User: How does this starting minibinder sit on its target, large ribosomal subunit protein uL22?

Target: METKAKLKYARISPRKVRRVTDVIKGKKAGDAMINLEFLPHRGSKIVAKILKSAMANAEQKKVADPESMKVSGVFVDQGPTMKRMKPRAMGRADTIRKRSSHITVILEE

Starting binder: RKFIIRILKRIKIIIKREFKRVVDELEELEERGGPGDKEKIKRLEEEIERLLYIARRITRMIRRLEAQ

Predicted complex (target, then binder):
């Protein structure tokens, strides 16, 4: 049994999500949720929501204990990068890059 | 017993603070990008795993006690 959940256009860079995904890959879903609770990143809340969605999908498929499922895959793809102009001191403008990610979490029995 | 749960919750807070400190240091080293920092980064990553292991144990103990 395999279930997944995906979030497109997450407002976090792929590089910053890597640390979050490293603490959940290969873990039981219940352990991964606890790990995400302690990680001090905005990305951990995003990934926790995706993981919860994958667990809910498993529950709909009548998996008796979604928390015992293994996080078998976590995939982070680069999403669109938005450029924004912010003024700097004395007439200069900087381009600020706002990166995004497409994040997939796969649970497997 | 409420007393044991209260102690465990205090320990959880301490672990959260230490975890934040370790993550902040790791991010500073990664941003700095010094060639000699790889060994220190590895040690910090290992400390993160130890803290997460402890956090999981404490969280599960609290859940068991509250479910009684």
């Amino acid at each position: 049994m395999e279930t997944k959940a995906k979030l497109k256009y997450a407002r976090i860079s792929p590089r910053k999500v890597r640390r979050v995904t490293d603490v959940i890959k290969g873990k039981k879903a219940g352990d991964a949720m606890i790990n995400l609770e302690f990680l001090p990143h905005r990305g951990s809340k995003i990934v926790a929501k995706i993981l919860k969605s994958a667990m809910a999908n498993a529950e709909q498929k009548k998996v008796a204990d979604p928390e015992s499922m293994k996080v078998s895959g976590v995939f982070v793809d680069q999403g669109p990068t938005m450029k924004r102009m912010k003024p700097r001191a004395m007439g200069r403008a900087d381009t600020i890059r706002k990166r995004s990610s497409h994040i997939t979490v796969i649970l497997e029995e | 017993r409420k007393f044991i749960i209260r102690i465990l919750k205090r320990i959880k807070i301490i672990i959260k603070r230490e975890f934040k400190r370790v993550v902040d240091e790791l991010e500073e080293l990664e941003e700095r990008g010094g060639p000699g920092d790889k060994e220190k980064i590895k040690r910090l990553e290992e400390e993160i795993e130890r803290l997460l292991y402890i956090a999981r144990r404490i969280t599960r103990m609290i859940r068991r006690l509250e479910a009684q």

Model: All structures and outcomes here are computed, with nothing measured in a lab. The binder's first helix lays Lys12, Ile15, Lys16 and Phe19 against target Phe38, while Glu27 and Glu30 pair with target Arg19. Its second helix runs along target Asp31, Ile34 and Asn35. This design is our initial template, the best so far against which each mutant is compared.

User: With Phe19 to Ala and Ala55 to Lys, would the binder hold on more firmly?

Model: No, far less firmly, by prediction, and no reliable pose emerges. Binder Phe19 covers target Phe38, Leu39 and Pro40, and Ala55 also touches Phe38. The replacements may leave a hollow on one side of that ring and crowd the other.

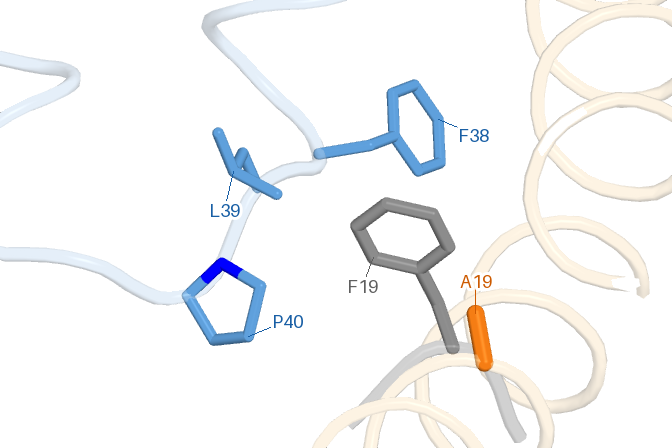
Phe19 to Ala, overlaid on the template's pose near target Phe38, Leu39 and Pro40, with the old side chain gray, the new orange and target residues blue. Only one of the repeated predictions is pictured each time, with dashes for its possible hydrogen bonds; some don't hold up in repeat predictions, and the text doesn't count them.

User: Is Val23 to His with Glu27 to Asp an improvement on the template?

Model: No, it is predicted to be on par. Binder Val23 grazes target Leu39 and His41, whereas histidine rests against Pro40 and His41. The shorter Asp27 keeps the salt bridge to target Arg19 but loses the hydrogen bond to His41, so gain and loss may cancel.

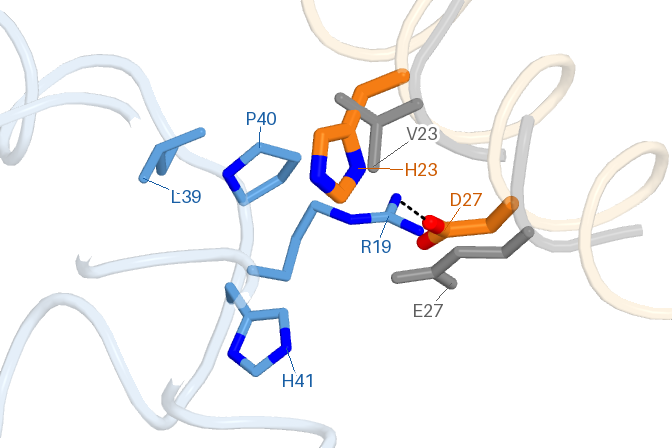
Val23 to His and Glu27 to Asp, with target Arg19, Leu39, Pro40 and His41.

User: If we swap in Glu30 to Thr and Arg56 to Trp, does the hold change?

Model: Yes, the modelled hold weakens, and the pose becomes uncertain. Threonine cannot keep Glu30's salt bridge to target Arg19. Tryptophan may fit poorly where Arg56 lies along target Asp31 and Ile34 and hydrogen-bonds to Asn35.

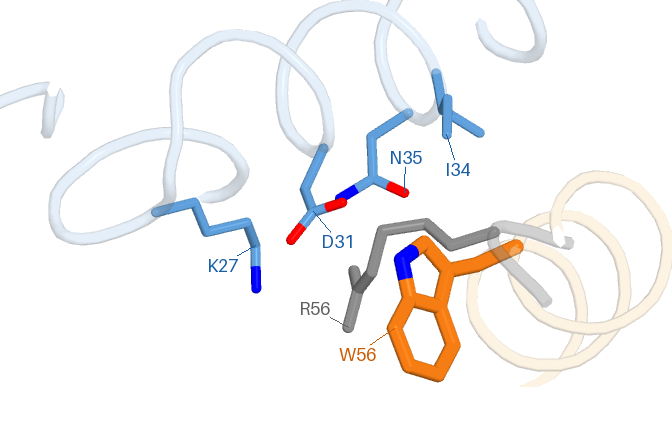
Arg56 to Trp, with target Lys27, Asp31, Ile34 and Asn35.

User: Can I order Lys2 to Arg with Ala55 to Gly without losing binding?

Model: Yes, predicted binding improves, and this mutant becomes the template. Neither residue at binder position 2 has a lasting target contact. Gly55 only skims target Ile34 and Phe38, and Glu27 loses its bridge to target Arg19, so the contacts don't explain the gain. Perhaps removing the methyl gives Phe38 room.

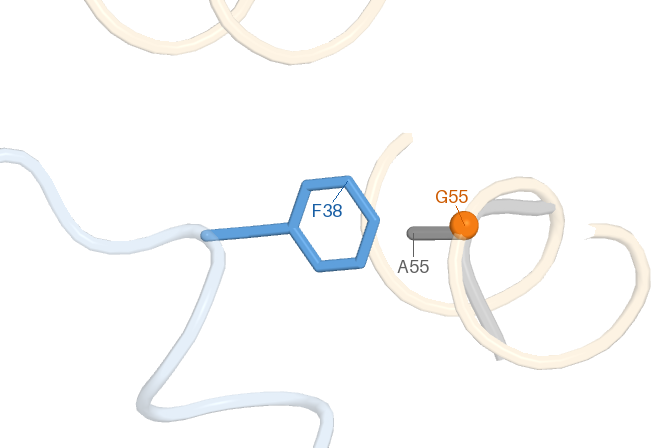
Ala55 to Gly, beside target Phe38.

User: True or false: Glu27 to Ser with Leu52 to Val changes binding very little.

Model: False; predicted binding deteriorates sharply, leaving no dependable pose. Binder Glu27 hydrogen-bonds to target His41, and Leu52 sits against target Val23 and Asn35. Both replacements are shorter and may fall short of those partners.

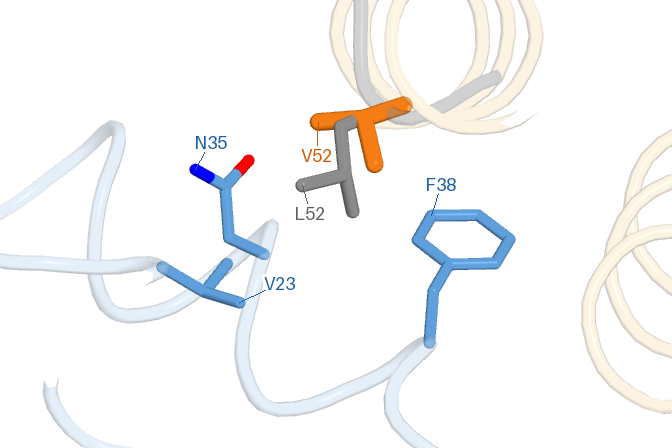
Leu52 to Val, with target Val23, Asn35 and Phe38.

User: Does binding survive Glu18 to Ala and Glu28 to Phe intact?

Model: Yes, intact in the prediction, though no better, so the template stays. Neither binder position engages the target steadily before or after, which probably explains the tolerance.

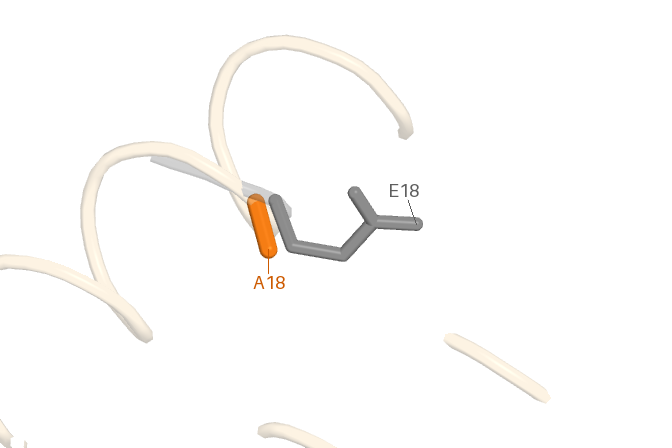
Glu18 to Ala, with no target residue close enough to show.

User: Would Lys9 to Asn and Phe19 to Leu give a firmer hold?

Model: Yes, a much firmer one is predicted, and both enter the template. Binder position 9 makes no steady contact either way. Leu19 keeps target Phe38 but gives up Leu39 and Pro40. Binder Leu52 now reaches Leu39, and Glu27 takes over from Glu30 in bridging to target Arg19. The smaller leucine may let the helices settle better, though its effect isn't isolated.

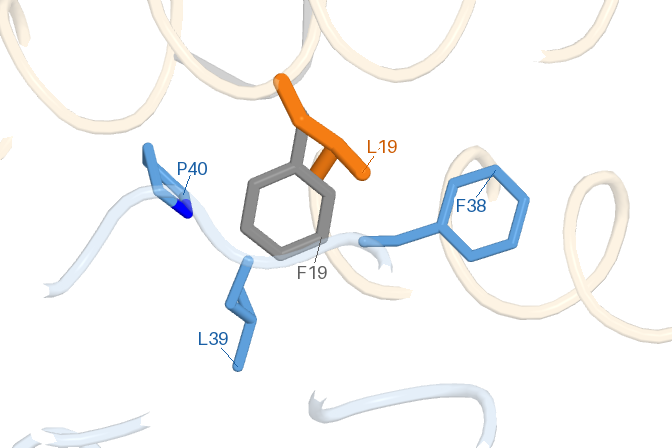
Phe19 to Leu, with target Phe38, Leu39 and Pro40.

User: Does Lys12 to Tyr with Arg56 to Gly improve on that?

Model: No, it is a large predicted step backward. Tyr12 still touches target Phe38, but trades lysine's salt bridge to Glu37 for a hydrogen bond, and binder Lys16 loses its bridge there too. Gly56 gives up arginine's contacts with target Asp31 and Asn35 and only brushes Ile34 and Phe38.

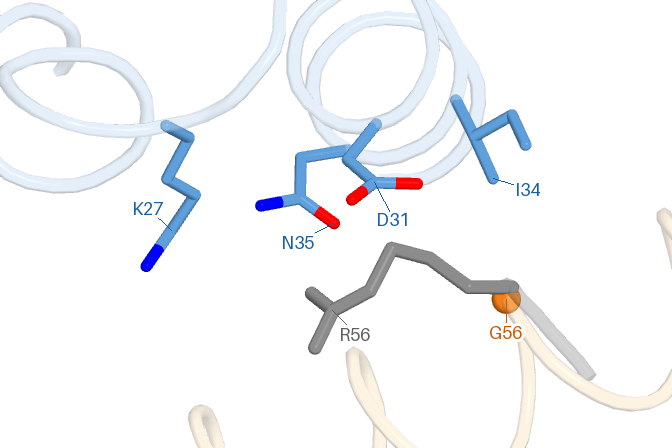
Arg56 to Gly, with target Lys27, Asp31, Ile34 and Asn35.

User: Does the binder hold any differently with Leu19 to Arg and Lys20 to Trp?

Model: Yes, it is predicted to lose much of its hold, with no clear placement. Arginine brings charge to where leucine meets target Phe38, and tryptophan adds bulk where Lys20 rests on target Pro40. Either could be responsible.

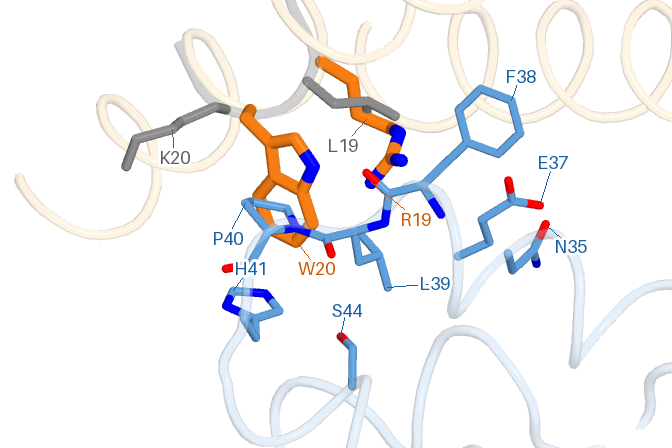
Leu19 to Arg and Lys20 to Trp, overlaid on the template's pose near target Phe38, Leu39, Pro40 and His41.

User: Is it safe to order Leu19 to Val with Gly55 to Arg?

Model: No, binding is expected to drop steeply, and the pose is unresolved. Valine has less reach toward target Phe38, while arginine probably needs more space than Gly55 has beside target Ile34 and Phe38.

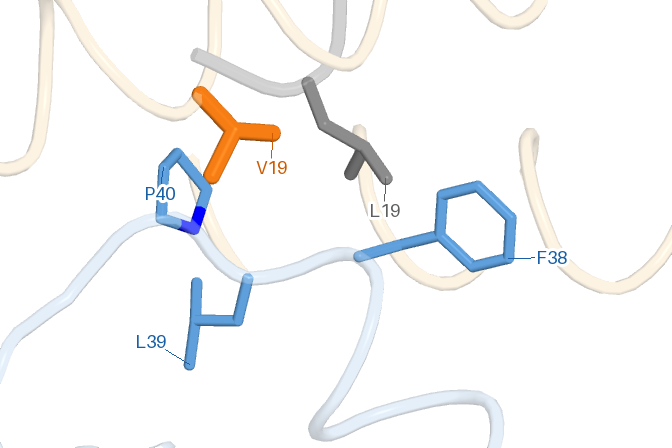
Leu19 to Val, with target Phe38, Leu39 and Pro40.

User: True or false: Lys16 to Asp with Gly55 to Trp makes little difference.

Model: False; computed binding is far worse, without a trustworthy pose. Binder Lys16 lies on target Phe38 and pairs with Glu37, which aspartate would tend to repel. Tryptophan at 55 may also collide with target Ile34 and Phe38.

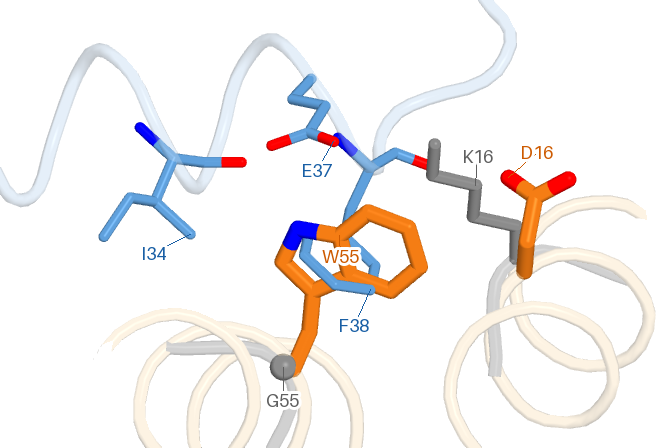
Lys16 to Asp and Gly55 to Trp, overlaid on the template's pose near target Ile34, Glu37 and Phe38.

User: Does binding come through Lys12 to Asp and Lys16 to Leu intact?

Model: No, it weakens greatly in the prediction. Both new side chains still touch target Phe38, but the salt bridges to Glu37 vanish, and binder Glu27 loses its hydrogen bond to target His41. Covering the ring seems insufficient without positive charge nearby.

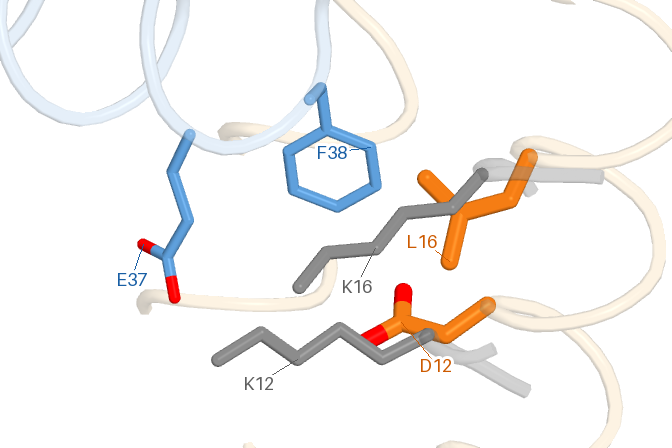
Lys12 to Asp and Lys16 to Leu, with target Glu37 and Phe38.

User: With Lys16 to Glu and Arg56 to Lys, would the hold be firmer?

Model: No, the predicted hold is far looser. Glu16 stays on target Phe38 but loses Glu37, now a like charge. Lys56 keeps target Ile34 and gains a salt bridge to Asp31, but lacks arginine's hydrogen bond to Asn35. The new bridge apparently cannot offset the losses.

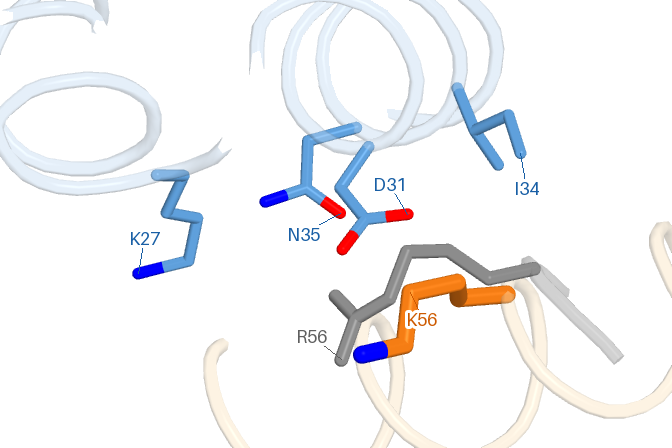
Arg56 to Lys, with target Lys27, Asp31, Ile34 and Asn35.

User: Is Leu19 to Ile with Leu52 to Glu an improvement?

Model: No, it is a major predicted setback, with no settled pose. Isoleucine keeps position 19 hydrophobic for target Phe38. Glutamate is the likelier cause, since it puts a charge where Leu52 nestles among target Val23, Asn35 and Leu39.

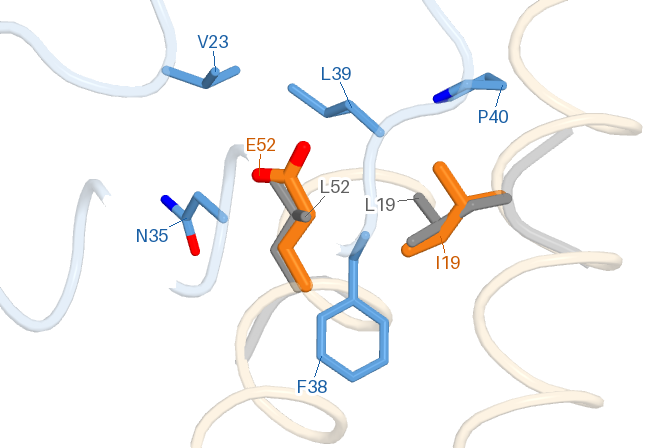
Leu19 to Ile and Leu52 to Glu, overlaid on the template's pose near target Val23, Asn35, Phe38 and Leu39.

User: If we swap in Arg1 to His and Val23 to Tyr, does the hold change?

Model: Yes, it is predicted to hold better, and this mutant becomes the template. Binder position 1 has no stable contact before or after. At 23, valine reaches only target Pro40, whereas tyrosine spreads across Leu39, Pro40 and His41. That broader cover plausibly outweighs the loss of binder Glu27's hydrogen bond to His41.

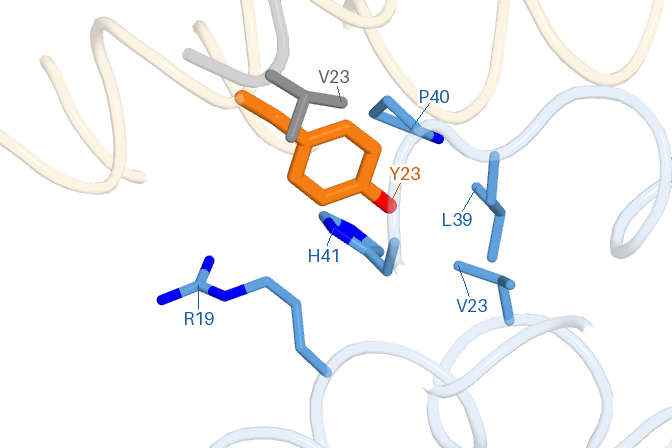
Binder Val23 to Tyr, with target Arg19, Val23, Leu39, Pro40 and His41.

User: Can I order Ile15 to Leu with Leu19 to Ile without losing binding?

Model: Yes, predicted binding holds steady, and the template is unchanged. Both positions still lean on target Phe38 with side chains of the same size. This supports suspecting Glu52 in the earlier Ile19 mutant, although the template differs.

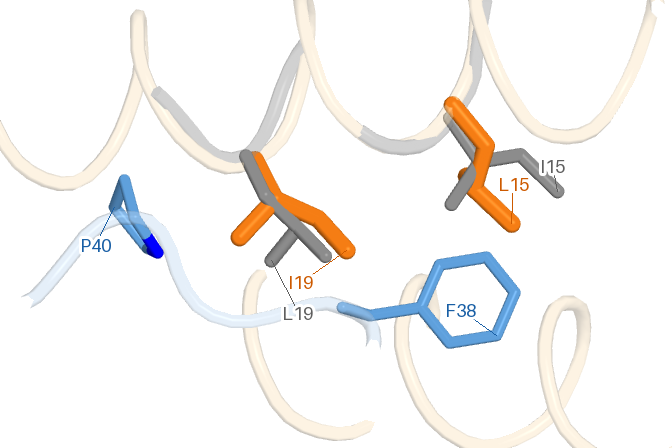
Ile15 to Leu and Leu19 to Ile, with target Phe38 and Pro40.

User: True or false: Leu19 to Trp with Gly55 to Lys barely changes binding.

Model: False; modelled binding falls sharply, and no convincing pose remains. Binder Leu19 and Gly55 flank target Phe38, so enlarging both probably leaves its ring too little room.

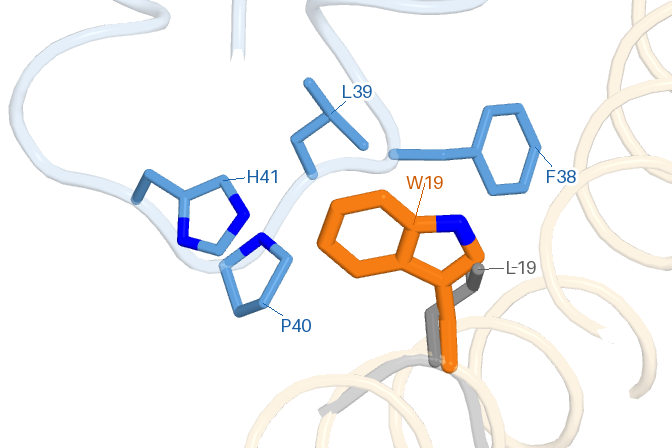
Leu19 to Trp, overlaid on the template's pose near target Phe38, Leu39, Pro40 and His41.

User: Does binding survive Leu19 to Arg and Tyr23 to Phe?

Model: No, it is predicted to be much weaker. The binder's new Arg19 still touches target Phe38, but places a charge on a greasy surface. Phe23, lacking the hydroxyl, keeps target Leu39 and His41 but exchanges Pro40 for target Arg19. Their shares of the loss can't be separated.

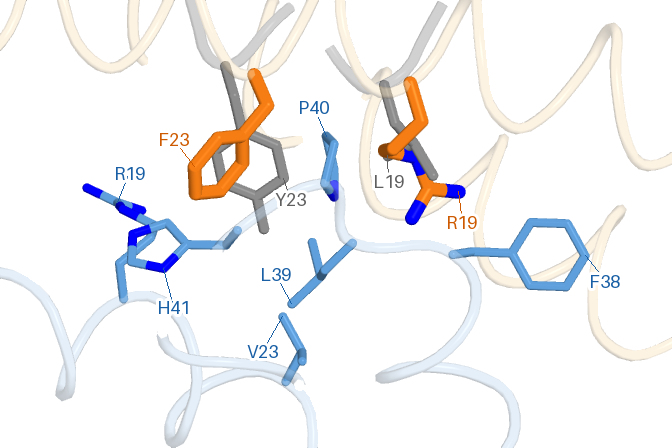
Binder Leu19 to Arg and Tyr23 to Phe, with target Arg19, Phe38, Leu39, Pro40 and His41.

User: Would Leu52 to Thr and Arg60 to Asn make the hold firmer?

Model: No, far weaker, by prediction. Thr52 loses target Val23 and Leu39 and scarcely reaches Asn35. Asn60 drops the salt bridge to target Asp31 and only grazes Ile34, while binder Arg56 also slips off Asp31. The second helix seems to lose both greasy and charged anchors.

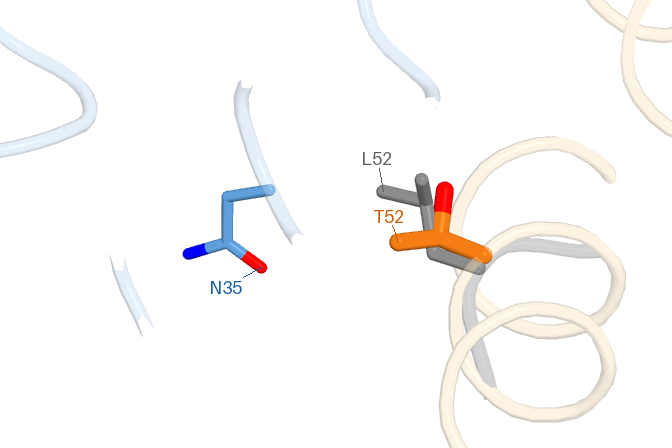
Leu52 to Thr beside target Asn35, with the template overlaid on the mutant's pose.

User: Which design comes out best, and what does this target want?

Model: The best carries His1, Arg2, Asn9, Leu19, Tyr23 and Gly55. It is predicted to bind far better than the start, with a confidently modelled interface.

Final binder: HRFIIRILNRIKIIIKRELKRVYDELEELEERGGPGDKEKIKRLEEEIERLLYIGRRITRMIRRLEAQ

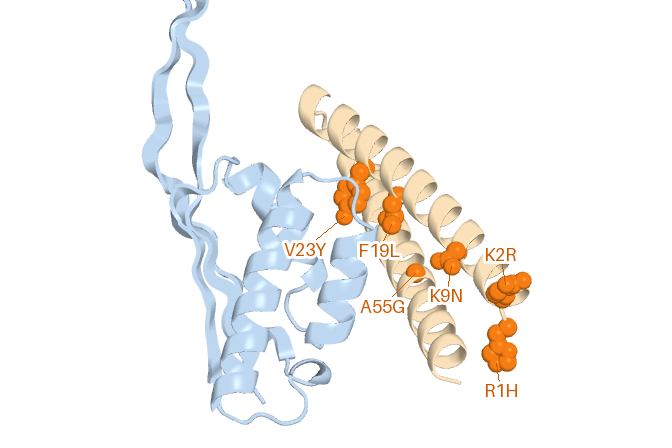
The final complex, with the target pale blue, the binder pale orange and side chains that differ from the start as orange spheres.

Since replacements come in pairs, individual preferences are inferred. The predictions favor surrounding target Phe38 with medium hydrophobic side chains, leucine or isoleucine, at binder positions 15 and 19, and leaving room with glycine at 55. They favor lysines at 12 and 16 for target Glu37, Tyr23 across target Leu39, Pro40 and His41, and Leu52 against target Val23, Asn35 and Leu39.

Arginines at binder 56 and 60 suit target Asp31 and Ile34, with Arg56 also bonding to Asn35. Binder Lys20 rests on target Pro40, Thr59 and Arg63 line Ile34, and Glu27 and Glu30 meet target Arg19, with Glu30 also reaching Arg15.

The predictions disfavor mutants with large side chains at 55, charge at 19, acids at 12 or 16, shorter or polar residues at 52, or the loss of arginine at 56 or 60.